A phenylalanine in a strand is the feature to look at first on this target, the large ribosomal subunit protein mL53 from Saccharomycetales, a component of the mitochondrial ribosome. Its aromatic side chain offers a binder a greasy surface, with arginines close by. The target sequence is: MITKYFTSAIVRMPPAGHAAKLARVFLAQIPPRQRTDIDVQFKLLNPTETAVPEIKVKFKDGTLLDVDPLTTSTREMVETFDRHSRKLQVEDALKE

That phenylalanine is F42. Around it lie M13, L27, V40 and L44, which are nonpolar, then R24 and R35, which are positively charged, and D37 and D39, which are negatively charged. The binder is a nanobody, numbered here sequentially along its chain, and the starting sequence is: EVQLVESGGGLVQAGGSLRLSCVASGIDVRYAGLAWYRQPPGNERDWVATIFDKNLNYADSVKGRFTVSRDNAKNTLYLQMNSLEPEDTATYYCWDFMNDIWGQGTLVTVSS

The predicted pose of the binder on its target:
């Protein structure tokens, strides 16, 4: 997962299930030293909360993208965020 | 291998205080995603608190009474429990939610 162009992320993780596993994969792909530069807002949901699972990313160009953690596969999540990162990477290359 | 070992549980009177420890190995508590859970006798595990980077959250039932902290030198997570009530009686667990690893738990009994 290309994280170079992330500015912030929102992660609301349930304690178990597919959405929990997806959230773990998302967080594991952010290098620890980059987590000081990327503003990760994390909350662990409990079973009595009405809030839904969430994975949302804000990019350096101000774009907000999210995935539905209940239904999105790991591959779909990575491709969704990488598609925008590659767009920004091309735009950076063209500024030279 | 990631391992978590809780300690510091025991018997305490209502209104008392207790500090639990969760000693980690195989991870660095500075960068770990960690939570405290508790399981009252005959009940399911309930969330108590979460710490991840600058994110620190508490269950409403413990806000103002419990405090989570880290000791990076000892690679240890703490739960300071003040103004304890009989309803706080439970086995307390440390959970590494990034690796999905639980500790063995430490029993806290609060008597009236």

In the starting model, the binder's T50, F52, N55 and F97 all touch the target's F42. Binder D53 and D100 form salt bridges with target R35 and R24, and binder K54 pairs with target D39. Binder W95 covers target P15 and L44, while Y31 in the first loop rests on P32. Both the structures and the verdicts below are computed; nothing here has been measured. Each trial alters the best design so far, which at the outset is the starting design.

Trial 1 makes the change D to E at position 53, in the second loop. Binding verdict, as predicted: much worse, so the change is dropped. D53 forms a salt bridge with target R35. Glutamate keeps the negative charge but is longer, and the model no longer settles on a way of docking. Loss of charge can't be the reason; the extra length may be, though the contacts don't show how.

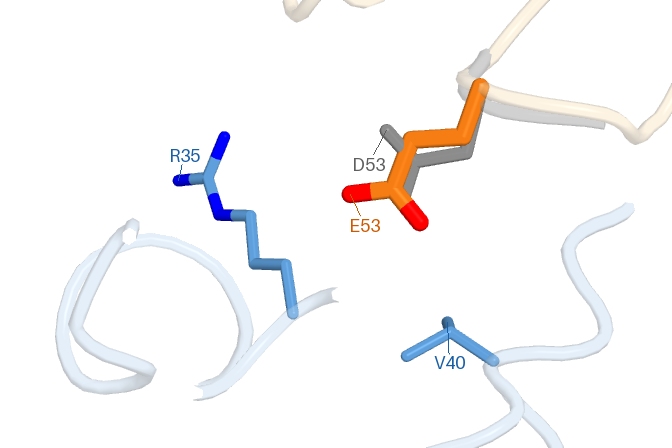
Close-up of D to E at position 53 of the binder, old side chain gray and new one orange, with target residues R35 and V40 in blue. These views use one predicted model apiece and draw its polar contacts as dashes; the description keeps to bonds found in a majority of the models.

Trial 2 makes the change D to W at position 100, in the third loop. Per the model, it probably lowers affinity for the target, and by a large margin; D100 stays. The aspartate packs against target R24 and forms a salt bridge with it. Tryptophan is both uncharged and far bulkier, and the predicted complex loses its definition. Either difference could be to blame.

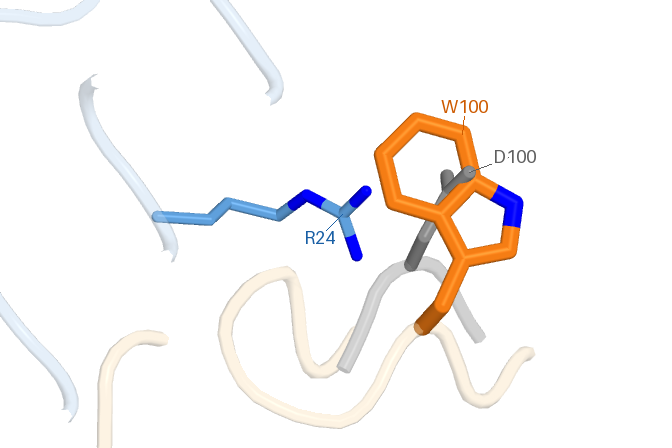
Close-up of D to W at position 100 of the binder, with target residue R24.

Trial 3 pairs Y to I at position 31 with F to W at position 97. This variant is predicted to engage the target far less strongly than the best design so far, which is kept. Y31 packs on target P32, and its backbone hydrogen-bonds to R35; F97 packs on M13 and F42, and its backbone hydrogen-bonds to R24. With both changed, no reliable arrangement emerges. The larger ring at 97 may not fit, but the pair can't be separated here.

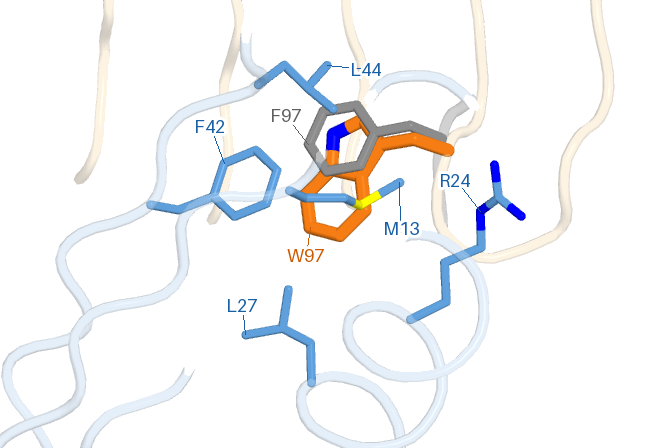
Close-up of F to W at position 97 of the binder, with target residues M13, R24, L27, F42 and L44.

Trial 4 returns to position 100 with D to N. Binding verdict, as predicted: steady. With no gain to carry forward, the best design so far keeps its aspartate. Asparagine still packs on target R24 but gives up the salt bridge. The two side chains are nearly the same size, which suggests that the charge adds little here, and that bulk was the larger problem with tryptophan.

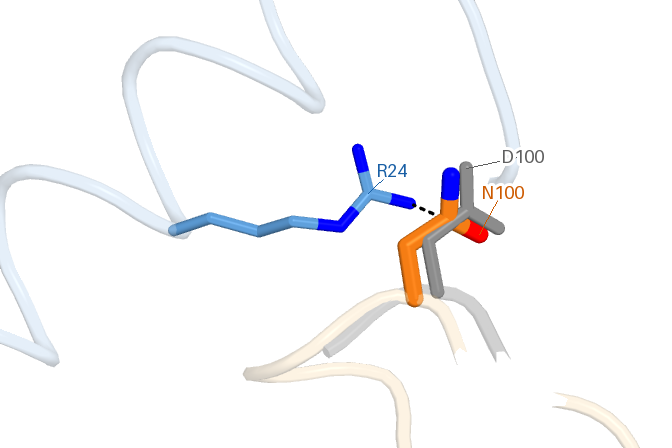
Close-up of D to N at position 100 of the binder, with target residue R24.

Trial 5 makes the change W to E at position 95, in the third loop. Per the model, this probably lowers affinity for the target a great deal, and the change is discarded. W95 packs on target P15 and L44. Glutamate puts a charge where a broad aromatic ring met nonpolar side chains, a likely reason why the docked pose falls apart.

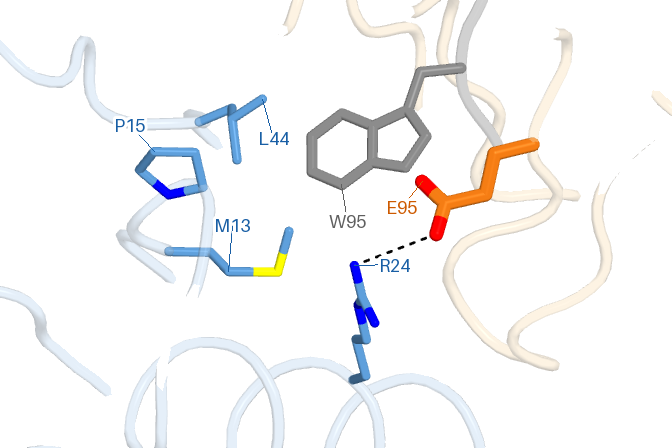
Close-up of W to E at position 95 of the binder, with target residues M13, P15, R24 and L44.

Trial 6 makes the change A to H at position 32, in the first loop. The variant is predicted to engage the target far less strongly than the best design so far, which remains unchanged. A32 has no steady contact with the target, so no lost interaction accounts for the drop. Histidine is larger and more polar, but the contacts don't explain the result.

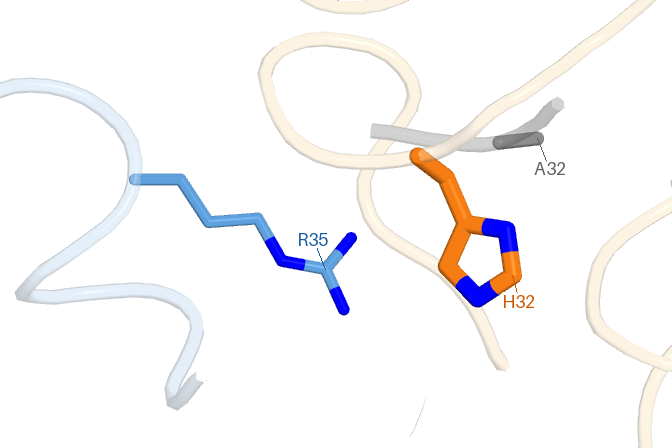
Close-up of A to H at position 32 of the binder, with target residue R35.

Trial 7 combines A to S at position 32 with N to S at position 55. Binding verdict, as predicted: worse, so neither change is kept. S32 makes only marginal contact with target R35. N55 hydrogen-bonds to the backbone of V40 and F42 and packs on Q41 and F42; S55 keeps the hydrogen bonds but loses the packing, plausibly because it is shorter. Elsewhere, the salt bridges from binder D53 and K54 disappear, as does the F97 backbone bond to R24. New packing of F52 on V40 and M98 on R35 doesn't make up for this.

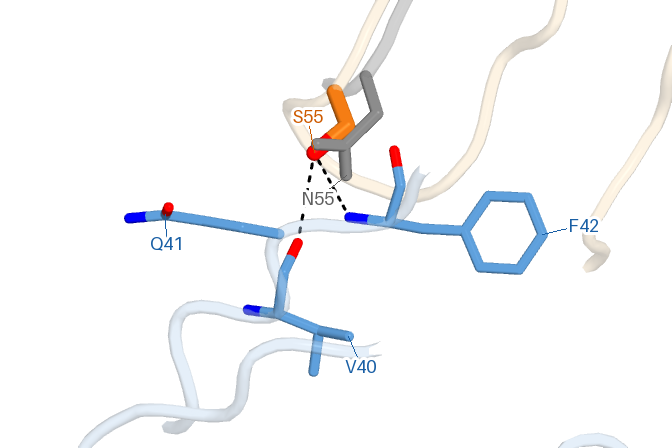
Close-up of N to S at position 55 of the binder, with target residues V40, Q41 and F42.

Trial 8 makes the change F to Y at position 52, in the second loop. Per the model, it probably lowers affinity for the target, again by a large margin, and F52 stays. The phenylalanine sits against target L27, R35 and F42. Tyrosine differs only by a hydroxyl group, yet the model can't place the complex with confidence. A polar group in a largely nonpolar spot is a plausible cause.

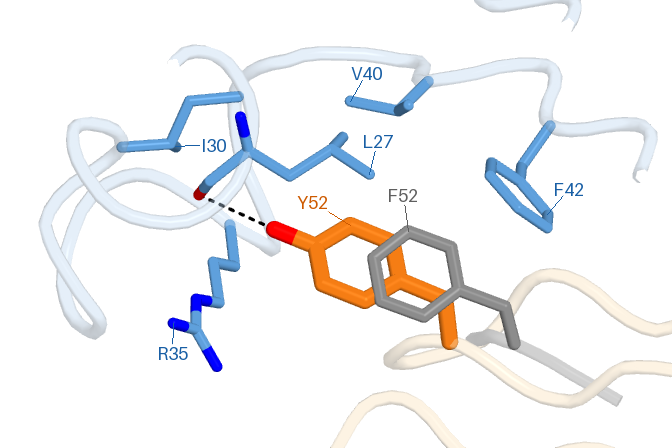
Close-up of F to Y at position 52 of the binder, with target residues L27, I30, R35, V40 and F42.

Trial 9 joins Y to E at position 31 with F to I at position 52. The variant is predicted to engage the target much less strongly than the best design so far, so both changes are set aside. The original tyrosine packs on target P32, and the phenylalanine on L27, R35 and F42. Neither replacement yields a dependable set of contacts, and nothing in this trial tells which one does the damage.

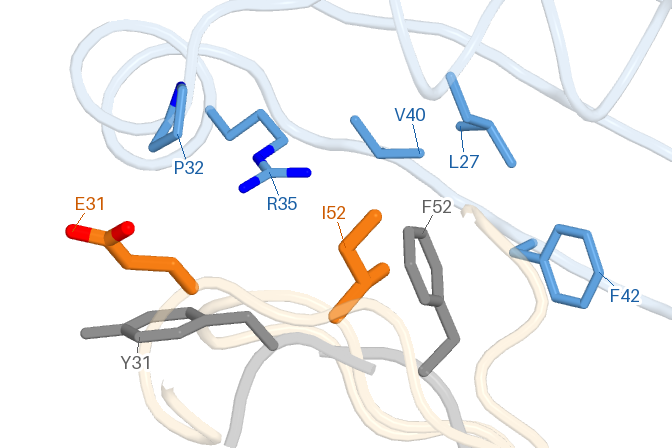
Close-up of F to I at position 52 and Y to E at position 31 of the binder, with target residues L27, P32, R35, V40 and F42.

Trial 10 combines Y to D at position 31 with F to S at position 97. Binding verdict, as predicted: far worse, and the best design so far stands. Serine is small and polar where F97 packed on target M13 and F42, so lost nonpolar contact is a fair suspicion. The aspartate at 31 changes at the same time, however, and may share the blame.

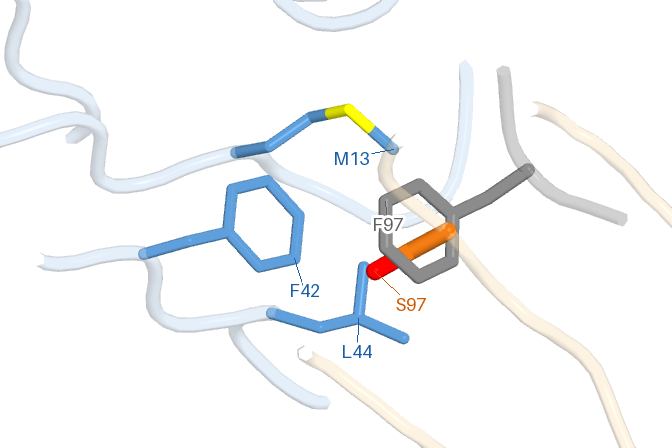
Close-up of F to S at position 97 of the binder, with target residues M13, F42 and L44.

Trial 11 pairs K to E at position 54 with N to S at position 55. Per the model, the pair probably lowers affinity for the target, and it is not carried forward. K54 forms a salt bridge with target D39; E54 has no steady contact, as expected when like charges face each other. S55 now only grazes V40 and F42. The D53 salt bridge to R35 and the F97 backbone bond to R24 are lost too, while F52 gains packing on V40 and M98 on R35.

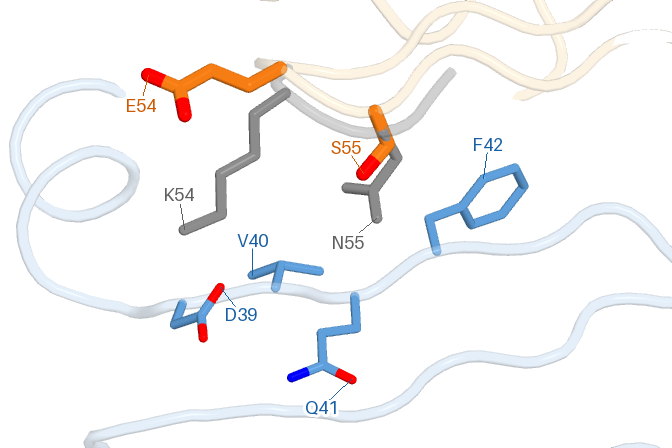
Close-up of N to S at position 55 and K to E at position 54 of the binder, with target residues D39, V40, Q41 and F42.

Trial 12 joins W to F at position 95 with F to W at position 97. This variant is predicted to engage the target far less strongly than the best design so far, which is retained. Both positions stay aromatic, so aromatic character alone isn't enough; size at one or both probably matters. The interface can't be modelled reliably, and the trial doesn't say which change is at fault.

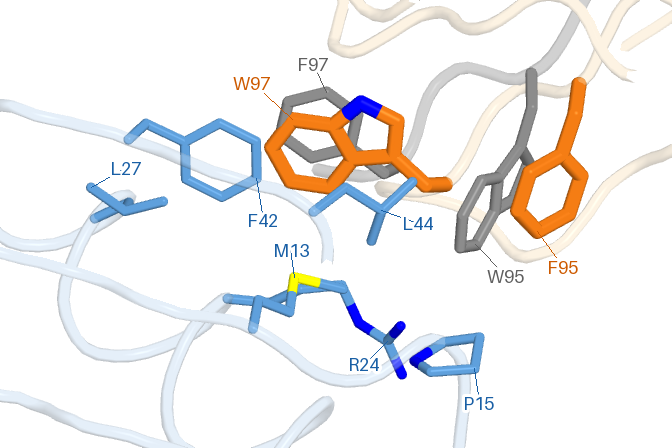
Close-up of F to W at position 97 and W to F at position 95 of the binder, with target residues M13, P15, R24, L27, F42 and L44.

Trial 13 combines F to S at position 52 with D to N at position 53. Binding verdict, as predicted: far worse, and both changes are dropped. Serine removes most of the nonpolar surface that met target L27 and F42, and asparagine removes the charge that paired with R35. Either loss could unsettle the complex, and they aren't tested apart.

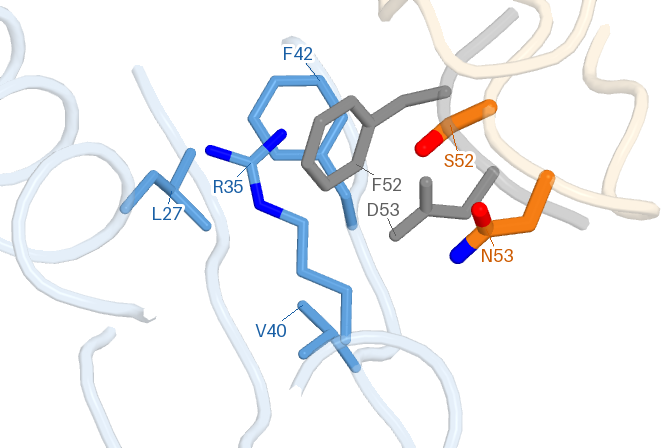
Close-up of F to S at position 52 and D to N at position 53 of the binder, with target residues L27, R35, V40 and F42.

Trial 14 pairs F to L at position 52 with F to T at position 97. Per the model, the pair probably lowers affinity for the target substantially, so the original phenylalanines remain. Leucine is still nonpolar, whereas threonine is smaller and partly polar beside M13 and F42. That makes T97 the likelier culprit, but this trial alone can't settle it.

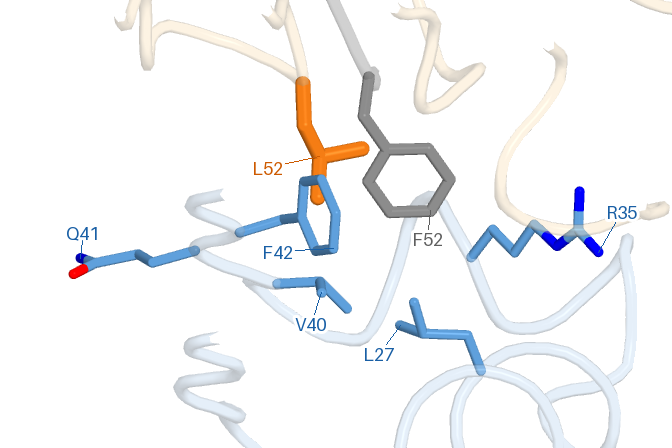
Close-up of F to L at position 52 of the binder, with target residues L27, R35, V40, Q41 and F42.

Trial 15 makes the change N to S at position 55 by itself. The variant is predicted to engage the target far less strongly than the best design so far, which keeps N55. Serine is shorter and lacks the amide, which may weaken its hold on the V40 and F42 backbone. Why the change looks worse alone than it did alongside S32 or E54 is not something the contacts explain.

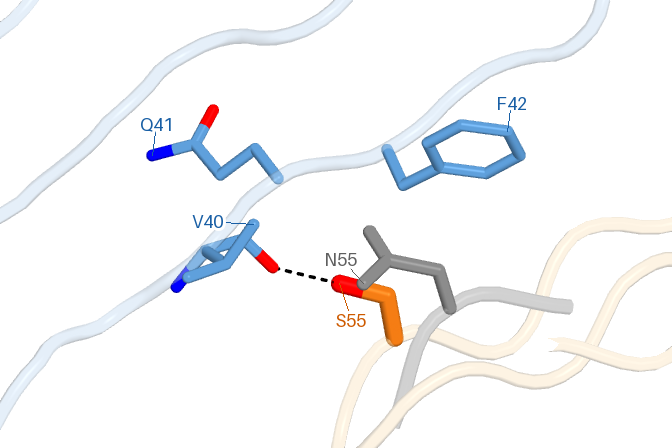
Close-up of N to S at position 55 of the binder, with target residues V40, Q41 and F42.

Trial 16 makes the change F to L at position 52 by itself. Binding verdict, as predicted: improved, and L52 becomes part of the best design so far. Leucine keeps its packing on target L27 and F42 and gives up the contact with R35. A smaller, fully nonpolar side chain seems to suit this spot. The result also shifts suspicion for trial 14 further toward T97.

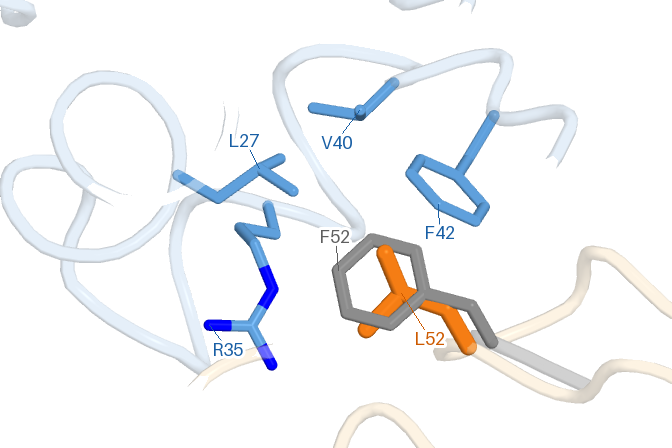
Close-up of F to L at position 52 of the binder, with target residues L27, R35, V40 and F42.

Trial 17 combines T to Y at position 50 with D to W at position 53. Per the model, the pair probably boosts affinity for the target, and both changes are carried forward. W53 trades the salt bridge with R35 for packing on L27, I30, R35, I38 and V40, a broad and mostly nonpolar surface. Y50 packs on F42, K43 and L44, and its side chain hydrogen-bonds to the F42 backbone. N55 loses its packing on Q41. The gain belongs to the pair, though the wide contact of W53 is a reasonable part of it.

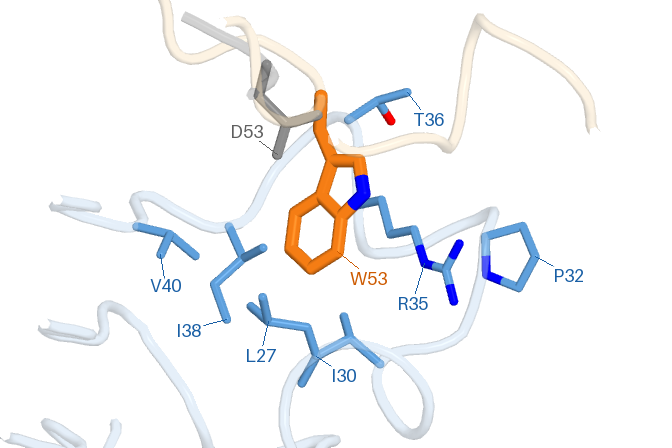
Close-up of D to W at position 53 of the binder, with target residues L27, I30, P32, R35, T36, I38 and V40.

Trial 18 makes the change K to Q at position 54. The variant is predicted to engage the target less strongly than the best design so far, so the lysine stays. In the current model, the K54 side chain hydrogen-bonds to the D37 backbone; Q54 finds no steady contact. Losing a positive charge near D37 and D39 may contribute. Y31 also lets go of P32 and R35, while M98 gains packing on R24.

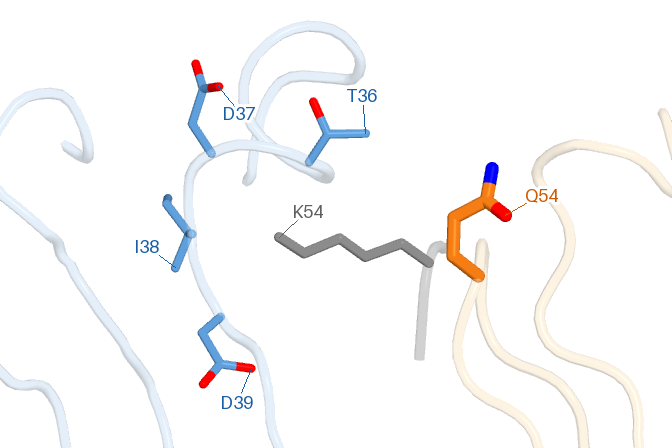
Close-up of K to Q at position 54 of the binder, with target residues T36, D37, I38 and D39.

Trial 19 pairs Y to T at position 50, restoring the starting residue, with W to Y at position 95. Binding verdict, as predicted: improved, and both changes are adopted. T50 keeps only the packing on F42. Y95 gives up P15 and L44 but gains a hydrogen bond to R24, which its polar hydroxyl makes possible. K54 also picks up packing on D39. The two changes aren't separated, so neither can claim the gain.

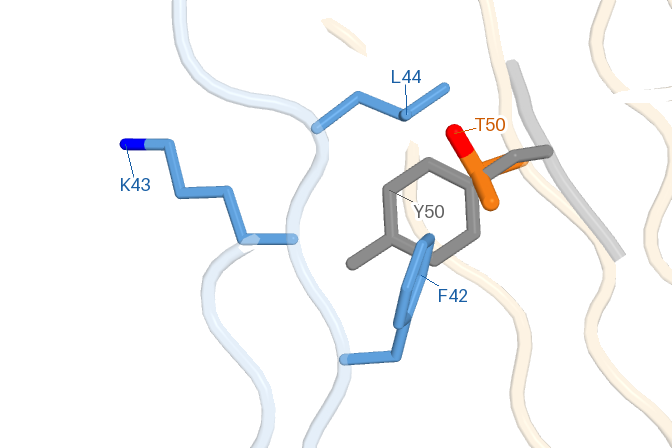
Close-up of Y to T at position 50 of the binder, with target residues F42, K43 and L44.

The design from trial 19 is the overall best, predicted to be far better than the start. It differs from the start at three positions, with L52, W53 and Y95. Its sequence is: EVQLVESGGGLVQAGGSLRLSCVASGIDVRYAGLAWYRQPPGNERDWVATILWKNLNYADSVKGRFTVSRDNAKNTLYLQMNSLEPEDTATYYCYDFMNDIWGQGTLVTVSS

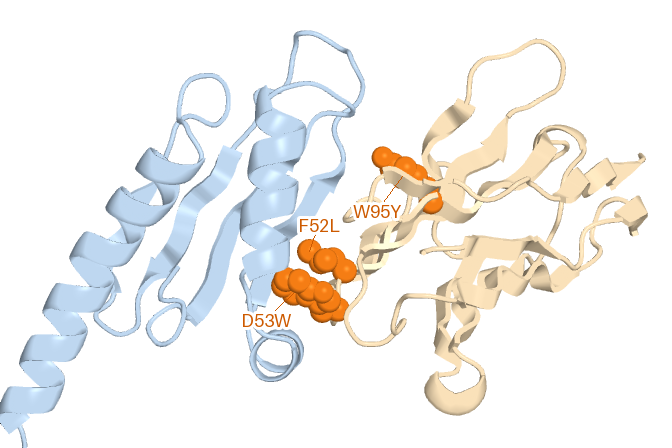
The whole final complex, target pale blue and binder pale orange, with the side chains that differ from the start shown as orange spheres.

What this target wants, as far as the predictions go, is a nonpolar centre with well-placed polar contacts around it. Position 52 favors leucine against L27, V40 and F42; tyrosine fails there on its own. Position 53 favors tryptophan spread over L27, I30, R35, I38 and V40, although it was tried only together with Y50, and glutamate failed in an earlier background. Since T50 later returns without a predicted loss, the tyrosine at 50 does not look essential.

Position 97 favors phenylalanine, packed on M13, F42 and L44. Tryptophan, serine and threonine all fare badly there, though always with a partner change. Position 95 accepts tyrosine, which reaches R24, but not glutamate.

Among the polar positions, N55 is worth keeping for its side-chain hydrogen bond to the V40 backbone, since serine does worse in every trial. K54 should stay positive near D37 and D39. Position 100 needs something small and polar beside R24: aspartate and asparagine look equivalent, and tryptophan does not work. Histidine at 32 is best avoided. Y31 is a sensible residue to keep against P32 and R35, but its replacements were only ever tested in pairs, so its own importance remains open.